Substitutions in an antibody Fv directed at the toxin RelE

The target was the addiction module toxin RelE from Pasteurellaceae: MQKIFKTKAFEKFARKAQISDEILLEAIYRANQGLIDADLGHFIIKQRIATNGRGRSGSYRMIIFYQINNRSYFVAGFAKNQQENLSAAEFIALKALSKIYQQLTDDELNLLLQNNKLIEIKQEISDDE

The starting Fv, with each chain numbered sequentially, was: VH: EVQLVESGGGLVQPGGSLRLSCAASGFVSFDAVMNWVRQAPGKGLEWVGEIQTNVVFYTTHYAESVKGRFTISRDDSKNSLYLQMNSLKTEDTAVYYCAREDEDILIVLLGRPPQNPWGQGTTVTVSS VL: DIVMTQTPLSLSVTPGQPASISCKSSQSVTDKAGITYLNWVLQKPGQSPQRLIYEVSKRDSGVPDRFSGSGSGTDFTLKISRVEAEDVGVYYCMQDVDNTTFGQGTKLEIK

Folding the sequences together gives this model.
Amino acid sequence: MQKIFKTKAFEKFARKAQISDEILLEAIYRANQGLIDADLGHFIIKQRIATNGRGRSGSYRMIIFYQINNRSYFVAGFAKNQQENLSAAEFIALKALSKIYQQLTDDELNLLLQNNKLIEIKQEISDDE
Amino acid sequence: EVQLVESGGGLVQPGGSLRLSCAASGFVSFDAVMNWVRQAPGKGLEWVGEIQTNVVFYTTHYAESVKGRFTISRDDSKNSLYLQMNSLKTEDTAVYYCAREDEDILIVLLGRPPQNPWGQGTTVTVSS
Amino acid sequence: DIVMTQTPLSLSVTPGQPASISCKSSQSVTDKAGITYLNWVLQKPGQSPQRLIYEVSKRDSGVPDRFSGSGSGTDFTLKISRVEAEDVGVYYCMQDVDNTTFGQGTKLEIK
Repeated sequence: MQKIFKTKAFEKFARKAQISDEILLEAIYRANQGLIDADLGHFIIKQRIATNGRGRSGSYRMIIFYQINNRSYFVAGFAKNQQENLSAAEFIALKALSKIYQQLTDDELNLLLQNNKLIEIKQEISDDE
Repeated sequence: EVQLVESGGGLVQPGGSLRLSCAASGFVSFDAVMNWVRQAPGKGLEWVGEIQTNVVFYTTHYAESVKGRFTISRDDSKNSLYLQMNSLKTEDTAVYYCAREDEDILIVLLGRPPQNPWGQGTTVTVSS
Repeated sequence: DIVMTQTPLSLSVTPGQPASISCKSSQSVTDKAGITYLNWVLQKPGQSPQRLIYEVSKRDSGVPDRFSGSGSGTDFTLKISRVEAEDVGVYYCMQDVDNTTFGQGTKLEIK
């Protein structure tokens, strides 16, 4: 089962943008089906936000560290008109951070959770049980 | 051991501009969320804004009272934070502090305690 | 913006007596993971602010154990079990779940 996390910075963005954890899970579900807006390599993908029935579809985009040892991490979010292309410096920073996440042990991951640097998105068993 | 030192304060007429700087020292990574907070004479603390780290694109957020007039920037190669203040009003008269938040996951992985240092402040006076 | 309201705005306390400061937020300051971003900051006379308490009840390094924070939802309290002369200053609650906001401050003085 893939585990899914948010960074503290991403949680702040999601709160301001009123993006629910269910919308984030749907973005991962689409990525698992091969529906990825941009694959940047180095376990880094860019995805659009799906806004069910609100008419604001595609207003936001997200950077995700996708499927690192069966874990995915929401790292950054932004409005579509504010960040069209990554700068070389931004991409170098994301690659460096992705490398740190690639090397996390389970104990180190637990330390980050205990210290509120990462927040797990709980995947509850629903009516399909 | 980490020190933050603000500079660039002074006397300015309404409508004028000023640029504040905050220099970090003490061999700590500058890779942290940085804040500007101000305090008008005899008043409480008021958050001005924040700037995030490089990996989240130096995203900025501002208090409503300064939005559109103030711009926060940083130069990680110089361990420096900046506040560009334009269209200054008498209400902007305050001591301006910079403050650092430890958001870096490396702090936790290295077993370091969280730190929230503040600078000494620099005074901005806006009057005719 | 989340409004932080402190009561009282001023305290005058005999040394050795307890003090209690209340802080109420206009909205929840707890994120979806259950983490409450409520902090207490002290500004001693002529000094820069310094954080005392983070995440409601966690003391920063070097903060004496006579300081304690508590609360949940929108209601929070800072307690000083026995006030000392060095505790004089202005106490602010603040939240950083969203854009940071501070309470008005509570001035603590010694009788």

All structures and binding changes described here were computed, not measured.

The first variant carried heavy-chain V108F, replacing a valine that lay against target L111, L112, N115 and K117. In silico, the substitution lowered affinity. Phenylalanine kept the same neighbors, but heavy-chain L109 lost contact with target L104, suggesting that the ring disturbed adjacent packing.

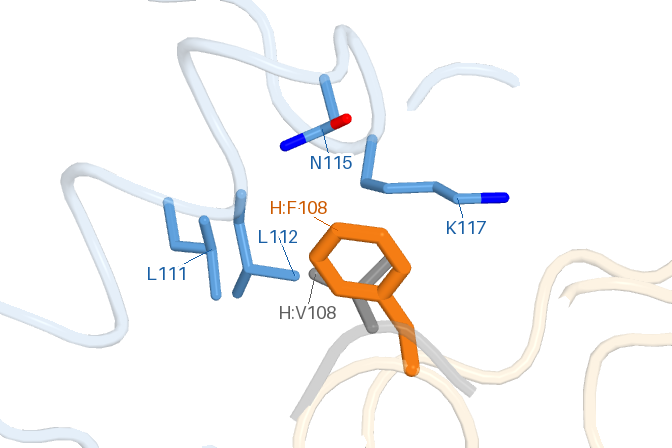
Heavy-chain V108F, with the old side chain gray, the new one orange, and target L111, L112, N115 and K117 blue. In every panel, a dashed line is a polar contact in that particular model; only those that persist from model to model count as bonds in the text.

Next came heavy-chain I105Q + light-chain T30S. The isoleucine nestled among target I100, Y101, L112 and K117, while the threonine grazed target R15. Predicted binding showed a large loss relative to the parent sequence. No reliable complex emerged, but a polar amide would plausibly suit the isoleucine's largely hydrophobic site poorly.

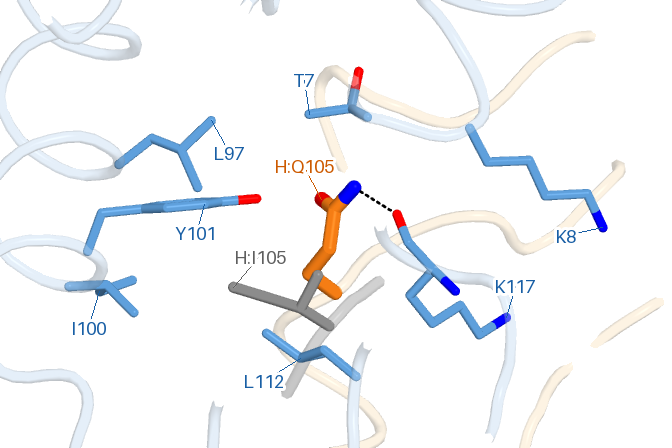
Heavy-chain I105Q near target I100, Y101, L112 and K117.

In heavy-chain V55L + E103Y, the original valine touched target A93 and L94, and the glutamate formed a salt bridge with target K8. Modelled affinity was reduced. Leucine contacted target L94 and L97, while tyrosine rested on target K8 and A9, and light-chain Y37 lost contact with that lysine. The missing charge pair was a likely cost.

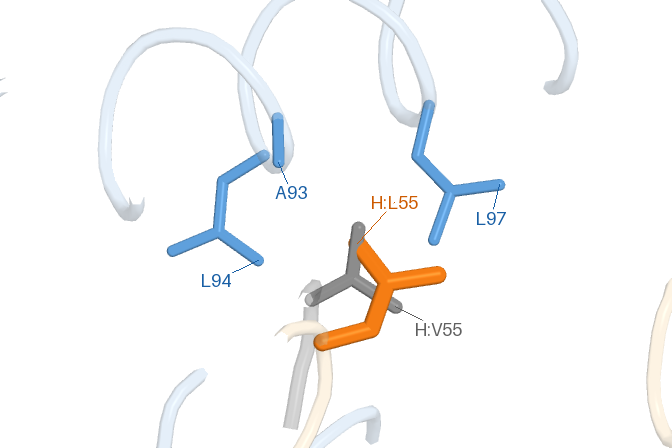
Heavy-chain V55L beside target A93, L94 and L97.

Heavy-chain F57N + light-chain N99D replaced a ring contacting target I63, A76, F78, L86 and E90, and an amide hydrogen-bonded to target K16. The computed change in binding was a large decrease, with no dependable structure. A small, polar asparagine probably could not cover the ring's broad patch, although the aspartate may also have contributed.

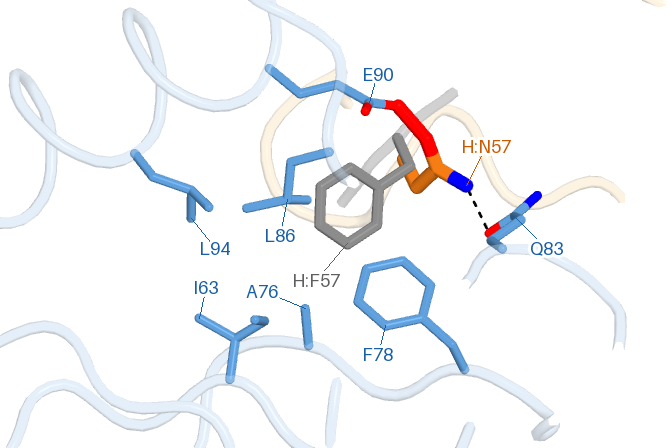
Heavy-chain F57N among target I63, A76, F78, L86 and E90.

Light-chain D31N + E55H altered an aspartate close to the like-charged target E11 and a glutamate hydrogen-bonded to target N116. With both in place, predicted binding was stronger, and this variant became the parent sequence. Asparagine settled against target E11, and histidine preserved the bond to target N116. Relief of charge repulsion was a reasonable explanation, though neither substitution was tested alone.

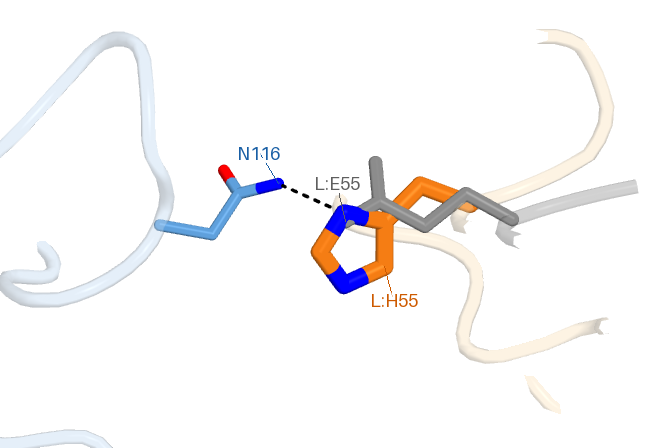
Light-chain E55H beside target N116.

Heavy-chain Q52L + light-chain V97A changed a glutamine that skimmed target A9 and K12 and a valine that leaned on target R15. In silico, affinity fell sharply, and the Fv could not be placed with confidence. Alanine may have offered the arginine too little surface, while the glutamine's faint contacts explained little.

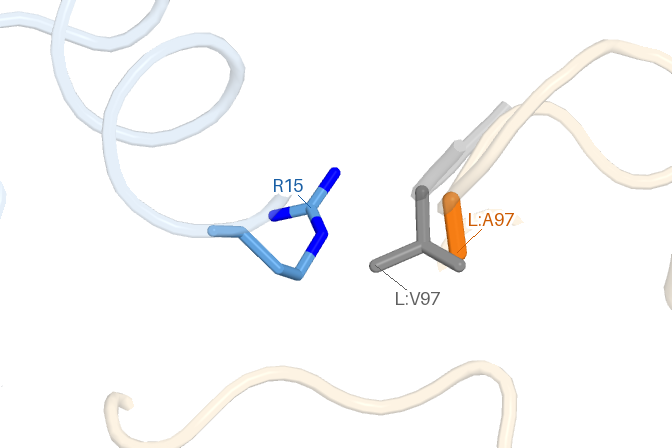
Light-chain V97A beside target R15.

In heavy-chain N54D + L109T, the original asparagine brushed target A89, E90 and A93, and the leucine pressed against target L104, E108 and L112. The binding prediction was a large loss, without a trustworthy pose. Aspartate may have been repelled by target E90, and threonine may have been too short and polar to replace leucine.

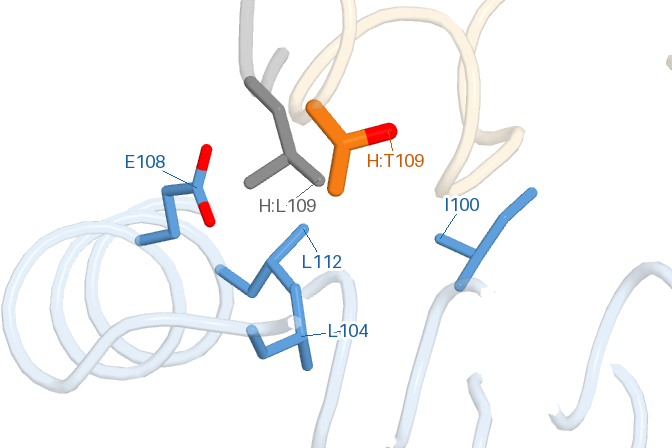
Heavy-chain L109T near target I100, L104, E108 and L112.

Heavy-chain E101Y + light-chain D96Y removed two acids, the first salt-bridged to target K8 and the second at the fringe of target K8 and K12. Computed affinity was greatly reduced, and the geometry was uncertain. Bulky, neutral rings presumably matched these lysines less well than carboxylates did.

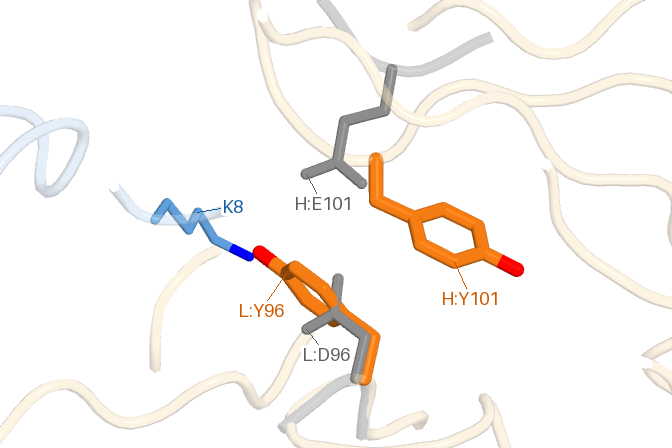
Heavy-chain E101Y + light-chain D96Y around target K8.

Heavy-chain I105L exchanged the isoleucine beside target I100, Y101, L112 and K117 for its isomer. The predicted change in binding was a steep decrease, and no convincing complex was obtained. Because leucine is similar in size and hydrophobicity, the site appeared sensitive to where the side chain branched.

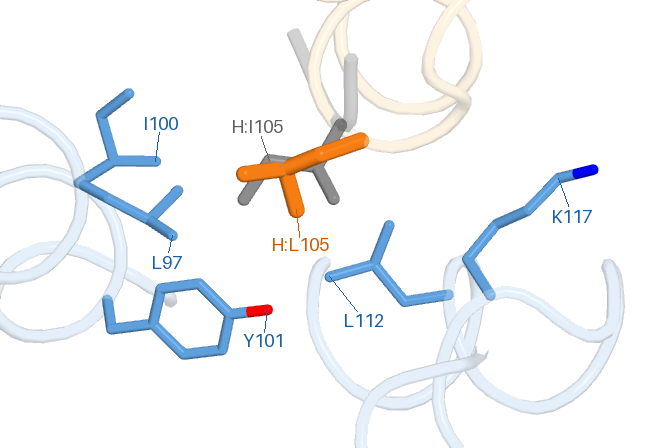
Heavy-chain I105L among target L97, I100, Y101, L112 and K117.

Heavy-chain L109F + light-chain D96Q replaced the leucine lying on target L104, E108 and L112 and the aspartate bordering target K8 and K12. With this pair in place, modelled binding was far weaker, and the new contacts were unresolved. Crowding by the ring or loss of negative charge near the lysines could have been responsible.

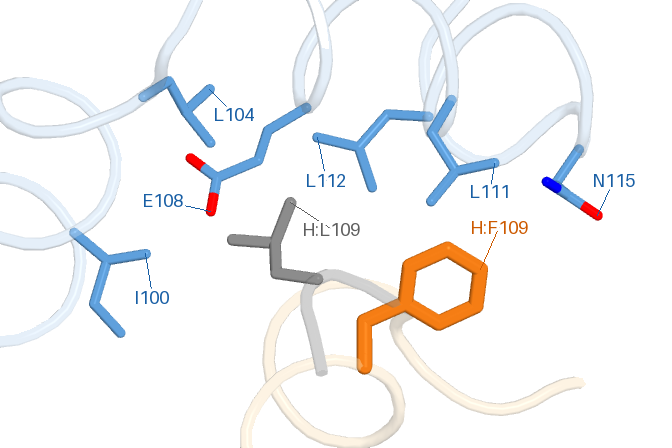
Heavy-chain L109F near target L104, E108 and L112.

Heavy-chain N54L changed only the asparagine that scarcely reached target A89, E90 and A93. In silico, it raised affinity, and it was carried into the parent sequence. Leucine packed against all three residues, probably because the two helical alanines offered a surface suited to a nonpolar side chain. Elsewhere, light-chain N31 and Y37 gained hydrogen bonds to target E11.

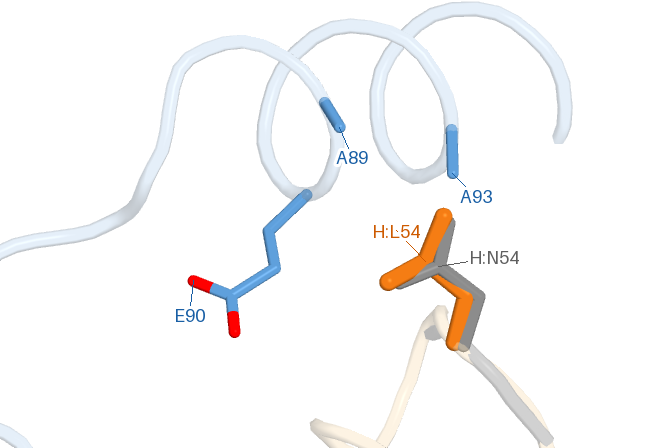
Heavy-chain N54L beside target A89, E90 and A93.

Heavy-chain V108S + light-chain I35H replaced the valine against target L111, L112, N115 and K117 and an isoleucine against target N116. Predicted binding was roughly at parity with the parent sequence, which was retained. Serine made only glancing contact, whereas histidine hydrogen-bonded to target N116 and reached I119. Other residues gained packing on target R15, L97 and N115 but lost a salt bridge to K8 and contacts with K117. The gains and losses seemed to cancel.

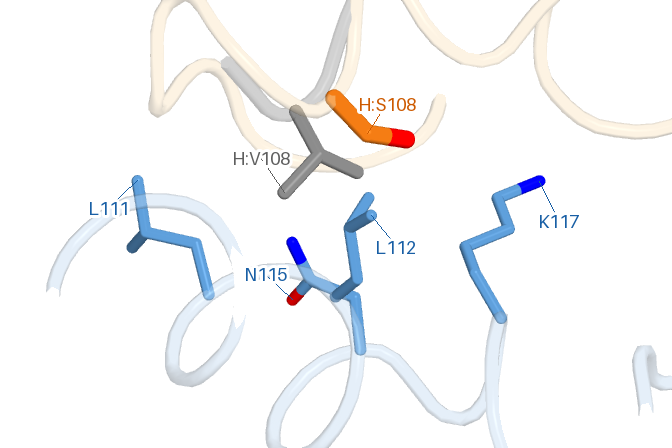
Heavy-chain V108S near target L111, L112, N115 and K117.

Heavy-chain I105Y + light-chain N99Q altered the isoleucine, now touching target Y101, L112 and K117, and the asparagine bonded to target K16. Expected affinity was much reduced, with no well-defined pose. Tyrosine was probably the wrong shape for a site that had also disfavored leucine and glutamine, though the light-chain substitution's share was unknown.

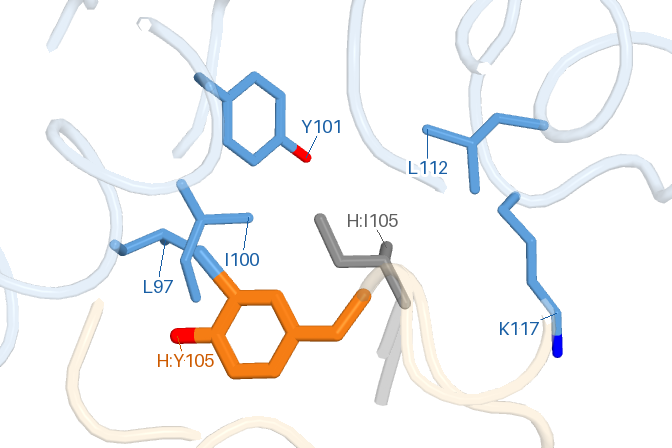
Heavy-chain I105Y among target L97, I100, Y101, L112 and K117.

Heavy-chain E50D + light-chain N99Q shortened the acid salt-bridged to target K12 and lengthened the amide bonded to target K16. The computed change in binding was a large decrease, and no arrangement was reliable. Both functional groups were preserved, so one or both interactions may have depended on exact reach.

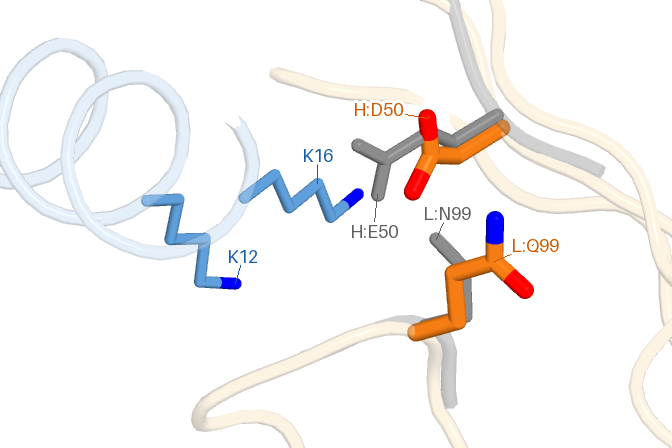
Heavy-chain E50D + light-chain N99Q with target K12 and K16.

Heavy-chain I105L + light-chain D98K changed the isoleucine against target Y101, L112 and K117 and an aspartate salt-bridged to target K16. With both in place, predicted binding was far weaker, leaving no credible structure. The leucine had already been damaging alone, so any further cost of putting lysine next to lysine could not be separated.

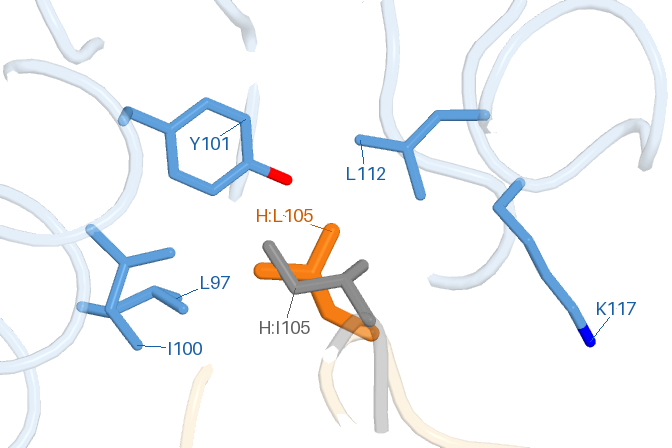
Heavy-chain I105L with target L97, I100, Y101, L112 and K117.

Heavy-chain F30K + light-chain V97F replaced a phenylalanine without persistent target contact and the valine resting on target R15. In silico, affinity rose, and the variant became the parent sequence. The lysine likewise found no stable partner on the target. The new phenylalanine packed against target R15 and added a backbone hydrogen bond to it, while light-chain Y37 lost its packing on target K8. An aromatic face can suit arginine, but an indirect contribution from the lysine remained possible.

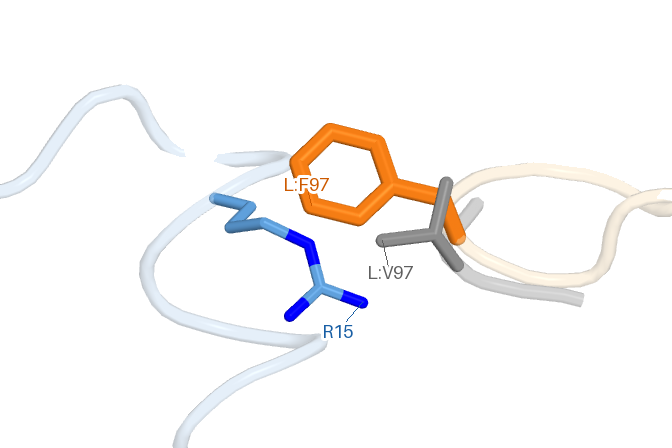
Light-chain V97F beside target R15.

Heavy-chain E103Y + light-chain F97Q replaced a glutamate salt-bridged to target K8 and the ring on target R15. Predicted binding showed a loss relative to the parent sequence. Tyrosine made a backbone hydrogen bond to target K117 in place of the salt bridge, and glutamine kept both interactions with target R15. As in the earlier variant with this tyrosine, the lost charge pair was a likely cause, although removing the ring may also have mattered.

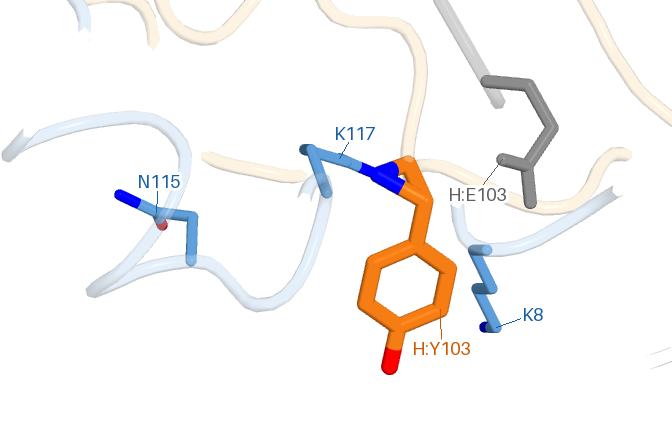
Heavy-chain E103Y near target K8, N115 and K117.

The best design combined heavy-chain F30K + N54L with light-chain D31N + E55H + V97F. It had a confidently modelled interface and was predicted to bind far better than the starting Fv. Its sequence was: VH: EVQLVESGGGLVQPGGSLRLSCAASGFVSKDAVMNWVRQAPGKGLEWVGEIQTLVVFYTTHYAESVKGRFTISRDDSKNSLYLQMNSLKTEDTAVYYCAREDEDILIVLLGRPPQNPWGQGTTVTVSS VL: DIVMTQTPLSLSVTPGQPASISCKSSQSVTNKAGITYLNWVLQKPGQSPQRLIYHVSKRDSGVPDRFSGSGSGTDFTLKISRVEAEDVGVYYCMQDFDNTTFGQGTKLEIK

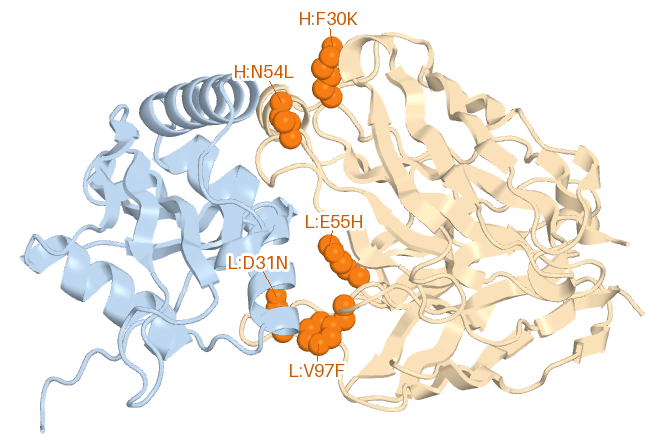
The final complex, with the target pale blue, the Fv pale orange and the substituted side chains as orange spheres.

Overall, the predictions favored closely fitting nonpolar side chains on the heavy chain. There, L54, V55 and F57 covered the target surface around A76, F78, A93 and L94, while heavy-chain I105, V108 and L109 surrounded target L112. The target's lysines were best met by acids: heavy-chain E101 and E103 for K8, heavy-chain E50 for K12, and light-chain D98, helped by the amide of N99, for K16. The favored light chain also placed neutral N31 beside target E11, hydrogen-bonding H55 at target N116 and aromatic F97 on target R15.

The clearest changes to avoid were reshaping heavy-chain I105 and putting a bulky ring at heavy-chain V108. Paired substitutions also argued, less directly, against making heavy-chain F57 or L109 polar and against removing or shortening the acids that faced the target's lysines.